User: A phenylalanine sits in a loop of my target, a pyridoxamine 5'-phosphate oxidase family protein from Nocardioides. How does a 71-residue minibinder meet the surface around it?

Target: MDEHGHEDRHEHRAEVGRGQASRAGLTPLTDDECLALLSRAEVGRIAWCTSRGPVVLPVNIRLVGHAVLIRASGLSAMVAKIDAERVAVQVDHLDADRREGWSVLARGRAEVSFGPPTPGSPEPWPPGERSAAVRVTVDELSGRRLTAGQ

Starting binder: SEDERMAALLEFAERKLAGAKSVEAFEEIAKRIFRKIDEDFPETEAKRALRKTVAKMIKHYLPVLKKRLAQ

Predicted complex (target, then binder):
């Protein structure tokens, strides 16, 4: 069975093992699915725009409510640059053998604070004990699930 | 690189502000840090980011110092 408008229909392979009839696809995730996946993540990427273009760096994260907490190891240029800026936080998982996975993008405003660590803050992936914390208040979520073709 | 110089300045600023022994010393340290930022980072983006972050440090550390001195 090939290309038909179907809302919840199983794919079926008419006649032949044609690779394109059941190829891998990307389907959108709901906001609730995005939150669930994001809540299990411990590592992600933060992205922001500069006058020279976008920058992306790996970070340790933890979702608490609708905020992504990021623990920076020490004071860095990143911490200074992202404060009060709109940023994106991305997490994903890919099982290369099964060609399956998902990706979640959370967008919001970053706020840098100083003081004792907030309960629930992530442990930094590299060791660190600086007092700076980054909180991204999420106001946009999107995500996609990759499913393998059979 | 500029990022390394920014990080070094921020680490210096936090150490000096957190270690100040009086409000007068704290305020003098803060003035010196802002001058250093303006002199060493003339590029508008870096200067703005550094000044904003140091202002947040001051907002955090000055009340801590005042509370400690009142004890």
């Amino acid at each position: 069975m090939d290309e038909h408008g179907h809302e919840d229909r199983h794919e079926h392979r008419a006649e032949v093992g044609r690779g394109q009839a059941s190829r891998a696809g990307l389907t959108p995730l709901t906001d609730d699915e995005c939150l669930a996946l994001l809540s299990r993540a411990e590592v992600g990427r933060i992205a922001w725009c500069t006058s020279r273009g976008p920058v992306v760096l790996p970070v340790n994260i933890r979702l608490v409510g609708h905020a992504v907490l990021i623990r920076a190891s020490g004071l860095s240029a990143m911490v200074a640059k992202i404060d009060a800026e709109r940023v994106a936080v991305q997490v994903d998982h890919l099982d290369a053998d099964r060609r399956e996975g998902w990706s979640v993008l959370a967008r919001g405003r970053a706020e840098v604070s100083f003081g004792p660590p907030t309960p629930g803050s992530p442990e930094p992936w590299p060791p660190g004990e600086r007092s700076a914390a980054v909180r991204v208040t999420v106001d946009e979520l999107s995500g996609r699930r990759l499913t393998a073709g059979q | 690189s500029e990022d390394e110089r920014m990080a070094a300045l921020l680490e210096f600023a936090e150490r000096k502000l957190a270690g100040a022994k009086s409000v007068e010393a704290f305020e003098e340290i803060a003035k010196r840090i802002f001058r250093k930022i303006d002199e060493d980072f003339p590029e508008t983006e870096a200067k703005r980011a550094l000044r904003k972050t140091v202002a947040k440090m001051i907002k955090h550390y000055l009340p801590v110092l005042k509370k400690r001195l009142a004890q």

Reply: All structures and outcomes here are computed, and none is measured. That phenylalanine is the target's F114, contacted by K56, M57 and H60 of binder helix 3. Binder helix 1 lies against the target's loop residue L75 and its helical residues A77 and K81.

User: What does E11Q/E14H/L62G do? In helix 1, E11 grazes the target's L75, while E14 rests against it and hydrogen-bonds to S131. L62, in helix 3, makes no lasting contact.

Reply: The modelled interface improves, and this variant becomes the parent, the basis for further mutations. Q11 hydrogen-bonds to the target's L75 backbone and meets P127. H14 retains the old contacts and adds F114, while G62 stays clear. An amide donor and a ring plausibly suit this partly nonpolar patch, but no mutation can be credited alone.

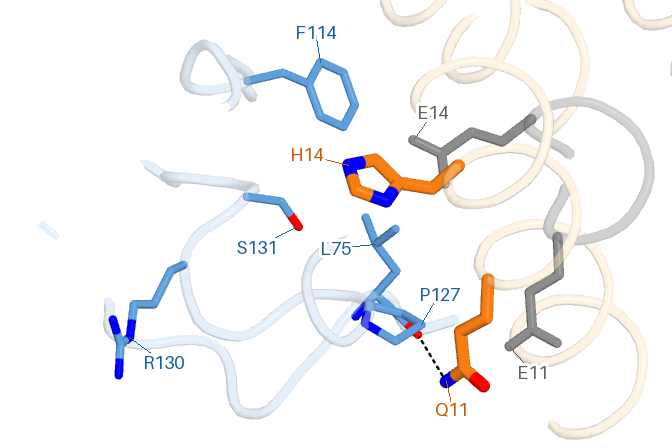
E14H and E11Q near the target's L75, F114, P127 and S131, with old side chains gray, new ones orange and target residues blue. The close-ups each come from a single predicted structure, whose polar contacts are dashed; the text goes by what most predictions agree on, which may be fewer bonds.

User: What about M6F/A49M/Y61L? M6 lies against the target's A77 and K81, and A49 against A80. Y61 hydrogen-bonds to the G115 backbone and touches P117.

Reply: This is expected to be a much weaker binder. F6 meets the target's A80, M49 meets K81, and L61 only brushes F114. The binder shifts, and its E45 and K52 lose their hydrogen bonds to the target's S51 and D83. Added bulk near the target's helix may displace it, though losing the tyrosine could also matter.

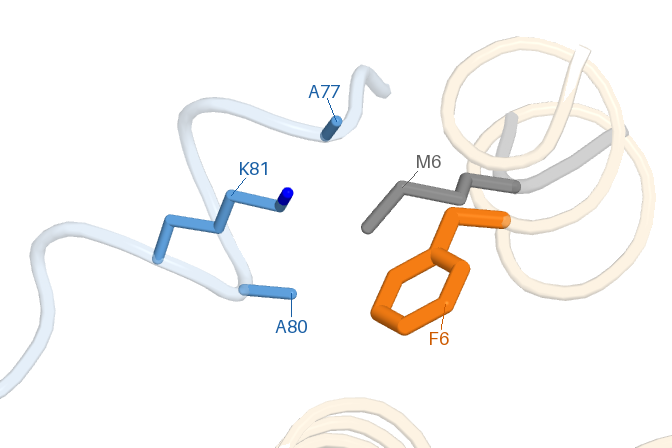
M6F beside the target's A77, A80 and K81.

User: And A7V/A49P/K56R? A7 skims the target's L75, S76 and A77, and A49 touches A80. K56 contacts F114, forms a salt bridge with D83 and hydrogen-bonds to the V112 backbone.

Reply: The modelled interface deteriorates sharply, and the binder cannot be placed reliably, so its new contacts are unknown. Proline may disrupt helix 3, or the larger valine or arginine may fit poorly.

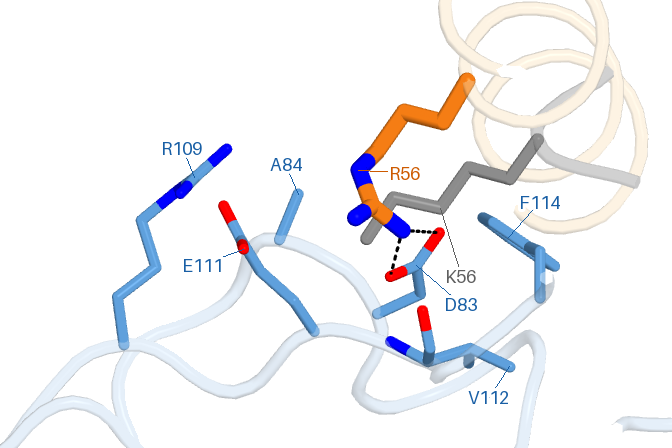
K56R with the target's D83, E111, V112 and F114.

User: T53, in helix 3, only lightly touches the target's A80 and F114. How does T53F fare?

Reply: It is expected to be a stronger binder and becomes the parent. F53 nestles among the target's L75, V79, A80, D83, V112 and F114, apparently filling a largely hydrophobic hollow that threonine leaves open. Binder E45 also gains contact with the target's T50. The gain comes despite binder A49 leaving the target's A80 and binder K52 losing its hydrogen bond to the D83 backbone.

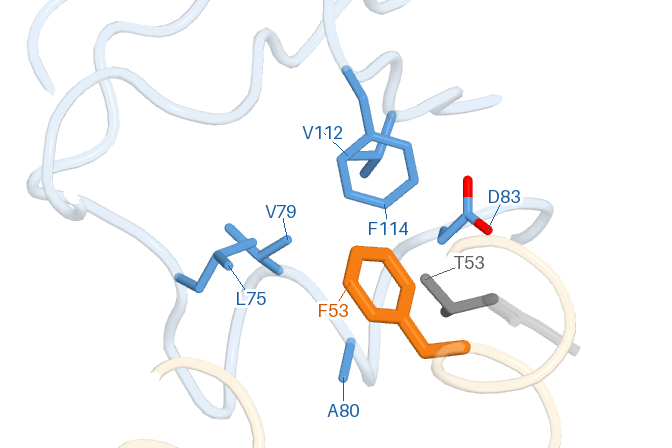
T53F among the target's L75, V79, A80, D83, V112 and F114.

User: Further along helix 3, K67 brushes the target's G120 and S121. What happens with K67Y?

Reply: The modelled interface is essentially unchanged, so the parent stays. Y67 finds no lasting partner, suggesting that the lysine's glancing contact contributes little.

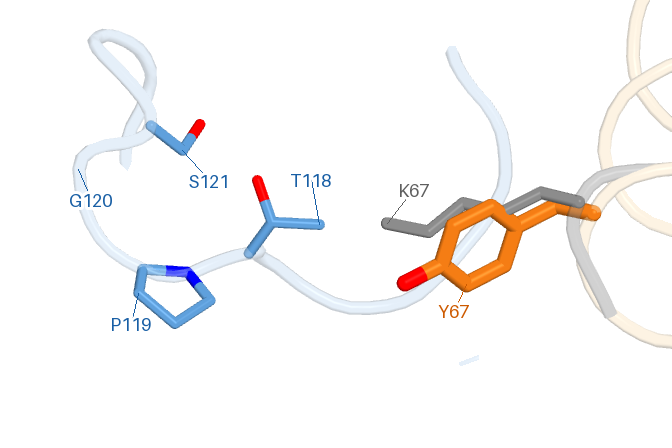
K67Y near the target's G120 and S121.

User: How about H14E/G19A/A46D? In this parent, H14 touches the target's L75, while G19 and A46 have no regular partners.

Reply: Predicted binding stays about level, and the parent is kept. E14 still touches the target's L75 and forms a salt bridge with R130, D46 forms another with K81, and A19 makes no contact. Binder A7 and L10 gain contact with the target's S76 and L75, while binder A49 loses K81. Exposed salt bridges may barely repay the cost of shedding water. Histidine also appears dispensable at position 14.

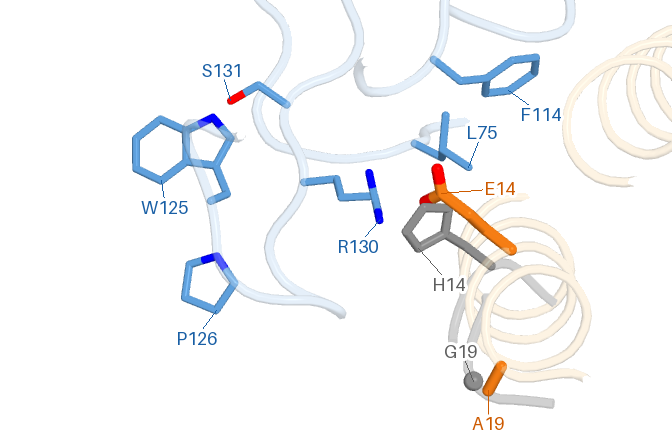
H14E and G19A, shown with the target's L75, F114, R130 and S131.

User: What of R15V/A18L/E45N? R15 and A18 are off the interface. E45, in helix 3, rests against the target's T50 and hydrogen-bonds to the side chain and backbone of S51.

Reply: A much weaker binder is expected. It docks differently, with V15 against the target's A80 and both L18 and N45 out of contact. The shorter, neutral asparagine may fail to hold the S51 loop, or the new hydrophobic residues may favor another orientation.

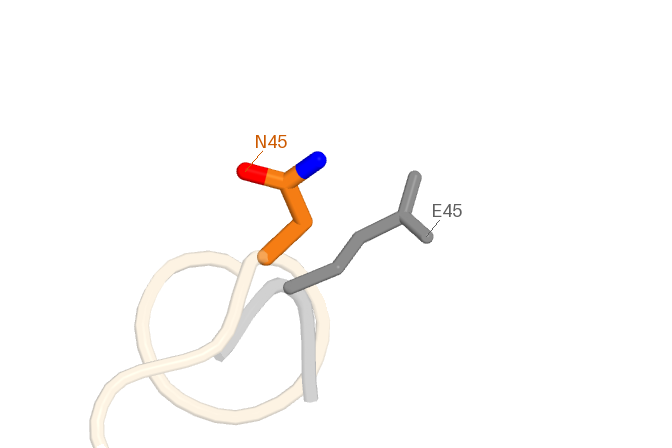
E45N, with the old binder overlaid on the new pose and no target residue near enough to draw.

User: What does M6N do by itself, given that M6 lies against the target's A77 and K81?

Reply: The modelled interface deteriorates greatly. The binder adopts another pose, with N6 detached from the target. A short polar amide is probably a poor substitute for methionine against an alanine methyl group and a lysine's hydrocarbon stem.

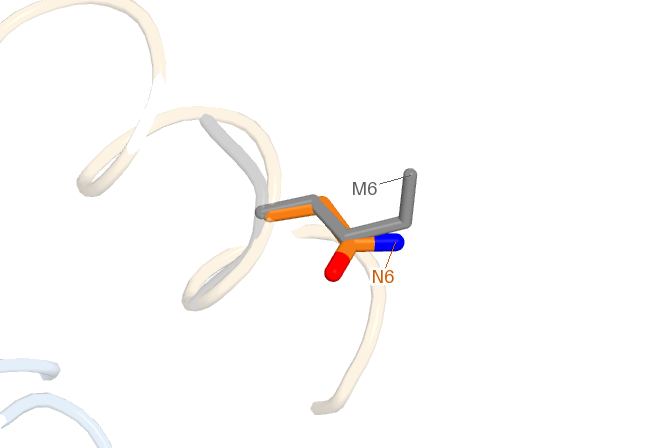
M6N, with the old binder superimposed on the new pose and no target residue in drawing range.

User: Nearby, D3 touches the target's A77 and forms a salt bridge with K81. How does D3S turn out?

Reply: It is expected to bind far more weakly. S3 makes no lasting contact, and the binder slips from its position. Since nothing else is mutated, the aspartate matters, probably because its charge tethers the start of helix 1 to the target's K81.

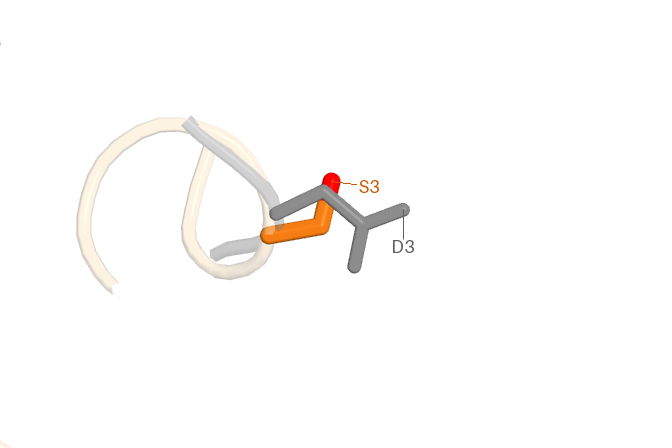
D3S, with the old binder overlaid on the new pose and no target residue close enough to show.

User: And M6Q/A7V/Q71K? M6 contacts the target's A77 and K81, A7 grazes L75, S76 and A77, and terminal Q71 is free.

Reply: Here the modelled interface deteriorates severely, leaving no trustworthy placement. Glutamine may repeat asparagine's polarity problem at position 6. However, both variants containing A7V lack a reliable pose, so crowding by valine is also possible.

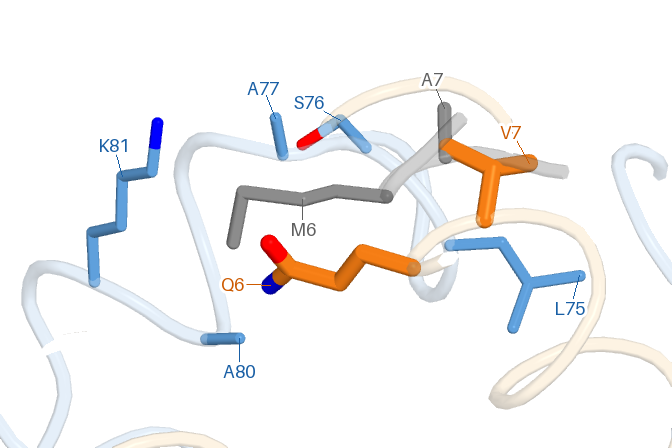
M6Q and A7V beside the target's L75, S76, A77 and K81.

User: R68, late in helix 3, has no lasting contact with the target. What does R68P do?

Reply: The variant is expected to be a weaker binder. P68 has no partner either, so contacts do not explain the loss. Proline lacks the backbone hydrogen that a helix needs and may unsettle the end of this one.

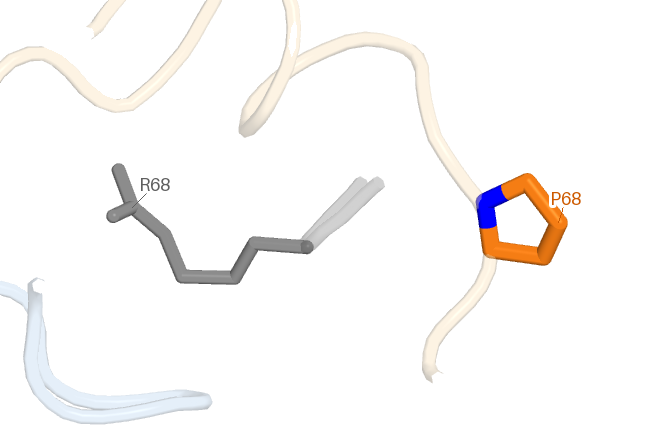
R68P, with the old binder superimposed on the new pose and no target residue near enough to draw.

User: What about H14F/H60Y/Y61L? H14 touches the target's L75, while H60 and Y61 both lean on F114.

Reply: The modelled interface deteriorates heavily. The binder sits elsewhere, with all the new side chains out of contact. Altering both rings beside the target's F114 may spoil their fit. Y61L also appears in an earlier, much poorer variant, but never alone, so its share is uncertain.

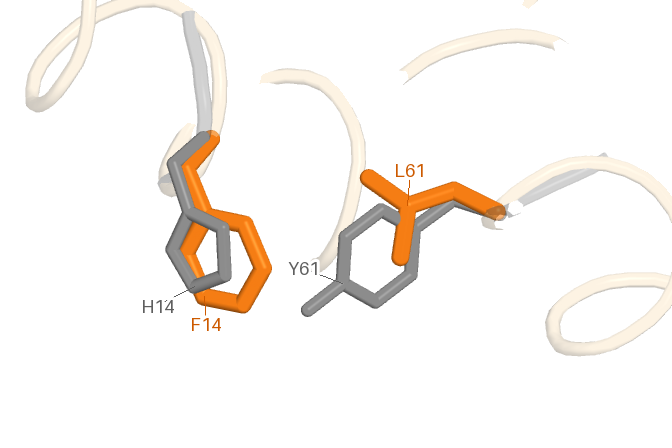
H14F and Y61L, with the old binder overlaid on the new pose and no target residue in drawing range.

User: G19, in helix 1, is off the interface. How does G19A do alone?

Reply: Predicted binding hardly moves, and the parent is retained. A19 also stays off the target. Alanine generally favors helices more than glycine does, but no benefit shows here.

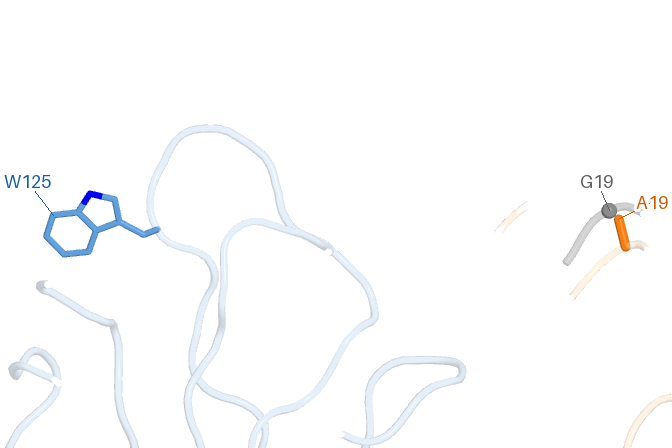
G19A with the target's W125.

User: And M6Y/A18K/H60S? M6 meets the target's A77 and K81, A18 has no partner, and H60 meets F114.

Reply: Expect a much weaker binder. It takes a different orientation, in which Y6, K18 and S60 all lack contacts. Tyrosine may be too bulky at position 6, as phenylalanine may be, and serine is probably too small to cover the target's F114. These effects cannot be separated.

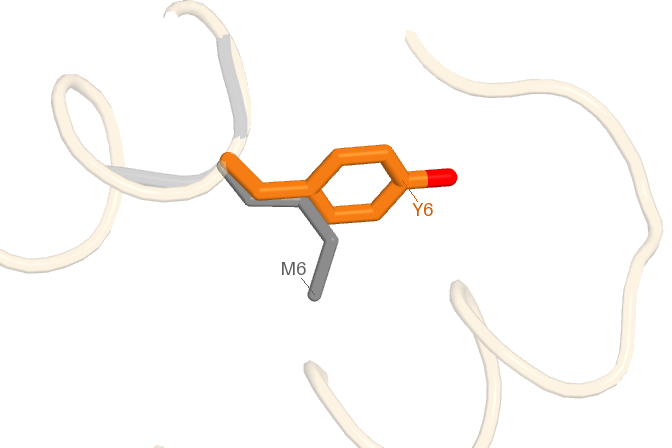
M6Y, with the old binder superimposed on the new pose and no target residue close enough to show.

User: What does M6I make of methionine's contacts with the target's A77 and K81?

Reply: The modelled interface holds about steady, and the parent remains. I6 keeps the target's A77 but loses K81. Set beside M6N, this suggests that nonpolar contact with A77 matters more than methionine's reach.

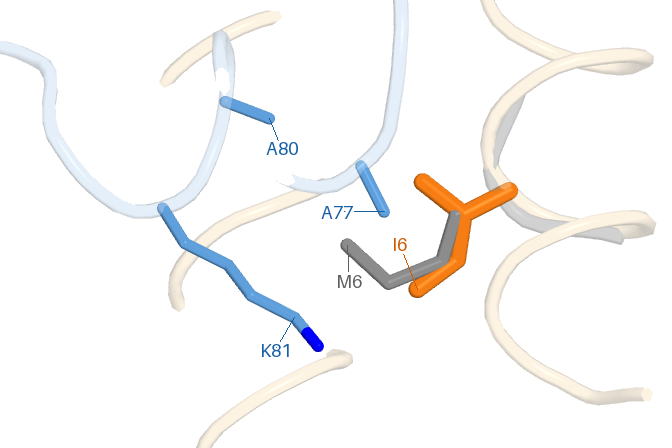
M6I beside the target's A77, A80 and K81.

User: How does H14N/R15Y/K67N fare? H14 touches the target's L75, R15 has no partner, and K67 skims G120 and S121.

Reply: It is expected to be a far weaker binder. N14 still touches the target's L75, while Y15 and N67 make no lasting contact, so the interface offers little explanation. Asparagine's low helix preference could contribute, as could the loss of R15.

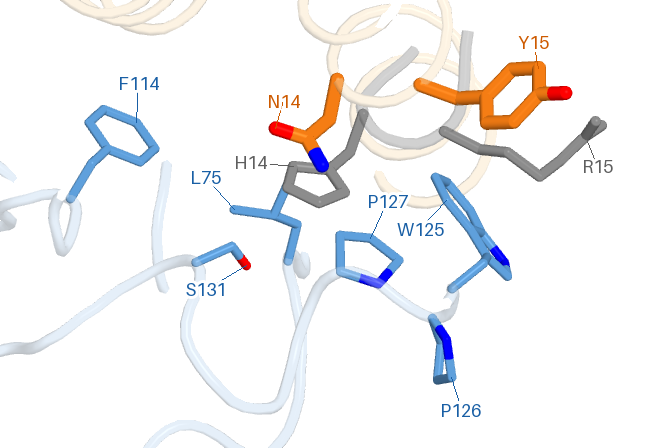
H14N and R15Y near the target's L75, F114, W125 and P127.

User: Which design comes out best, and what does this target want?

Reply: The best carries E11Q/E14H/T53F/L62G. Its interface is confidently modelled, and it is expected to be a much stronger binder than the starting design.

Final binder: SEDERMAALLQFAHRKLAGAKSVEAFEEIAKRIFRKIDEDFPETEAKRALRKFVAKMIKHYGPVLKKRLAQ

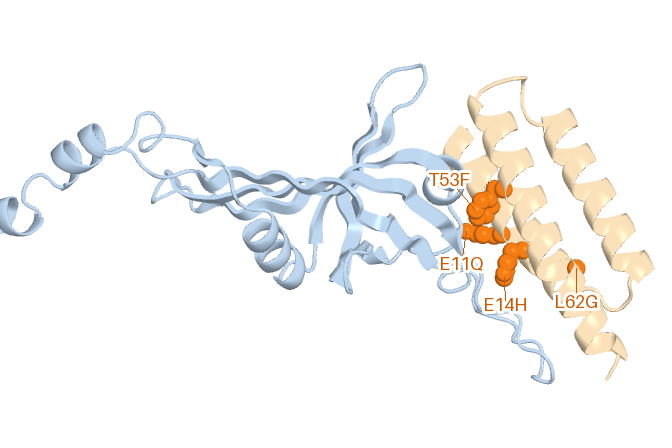
The final complex, with the target pale blue, the binder pale orange and side chains differing from the start as orange spheres.

The predictions favor phenylalanine at binder position 53, in the hollow between the target's L75, V79, A80, V112 and F114. At the target's helix, they favor aspartate at binder position 3 for K81, and a medium-sized nonpolar residue, methionine or isoleucine, at position 6 for A77.

Other preferences are less certain because they are never tested alone. Binder Q11 hydrogen-bonds to the target's L75 backbone, and position 14 accepts histidine or glutamate beside it. Binder E45 holds the target's S51, binder K56 pairs with the target's D83, and binder M57, H60 and Y61 surround the target's F114.

The predictions argue against serine at position 3, asparagine at 6 and proline in helix 3, and more tentatively against aromatic residues at 6 or valine at 7. Extra salt bridges from positions 14 and 46 bring no evident gain.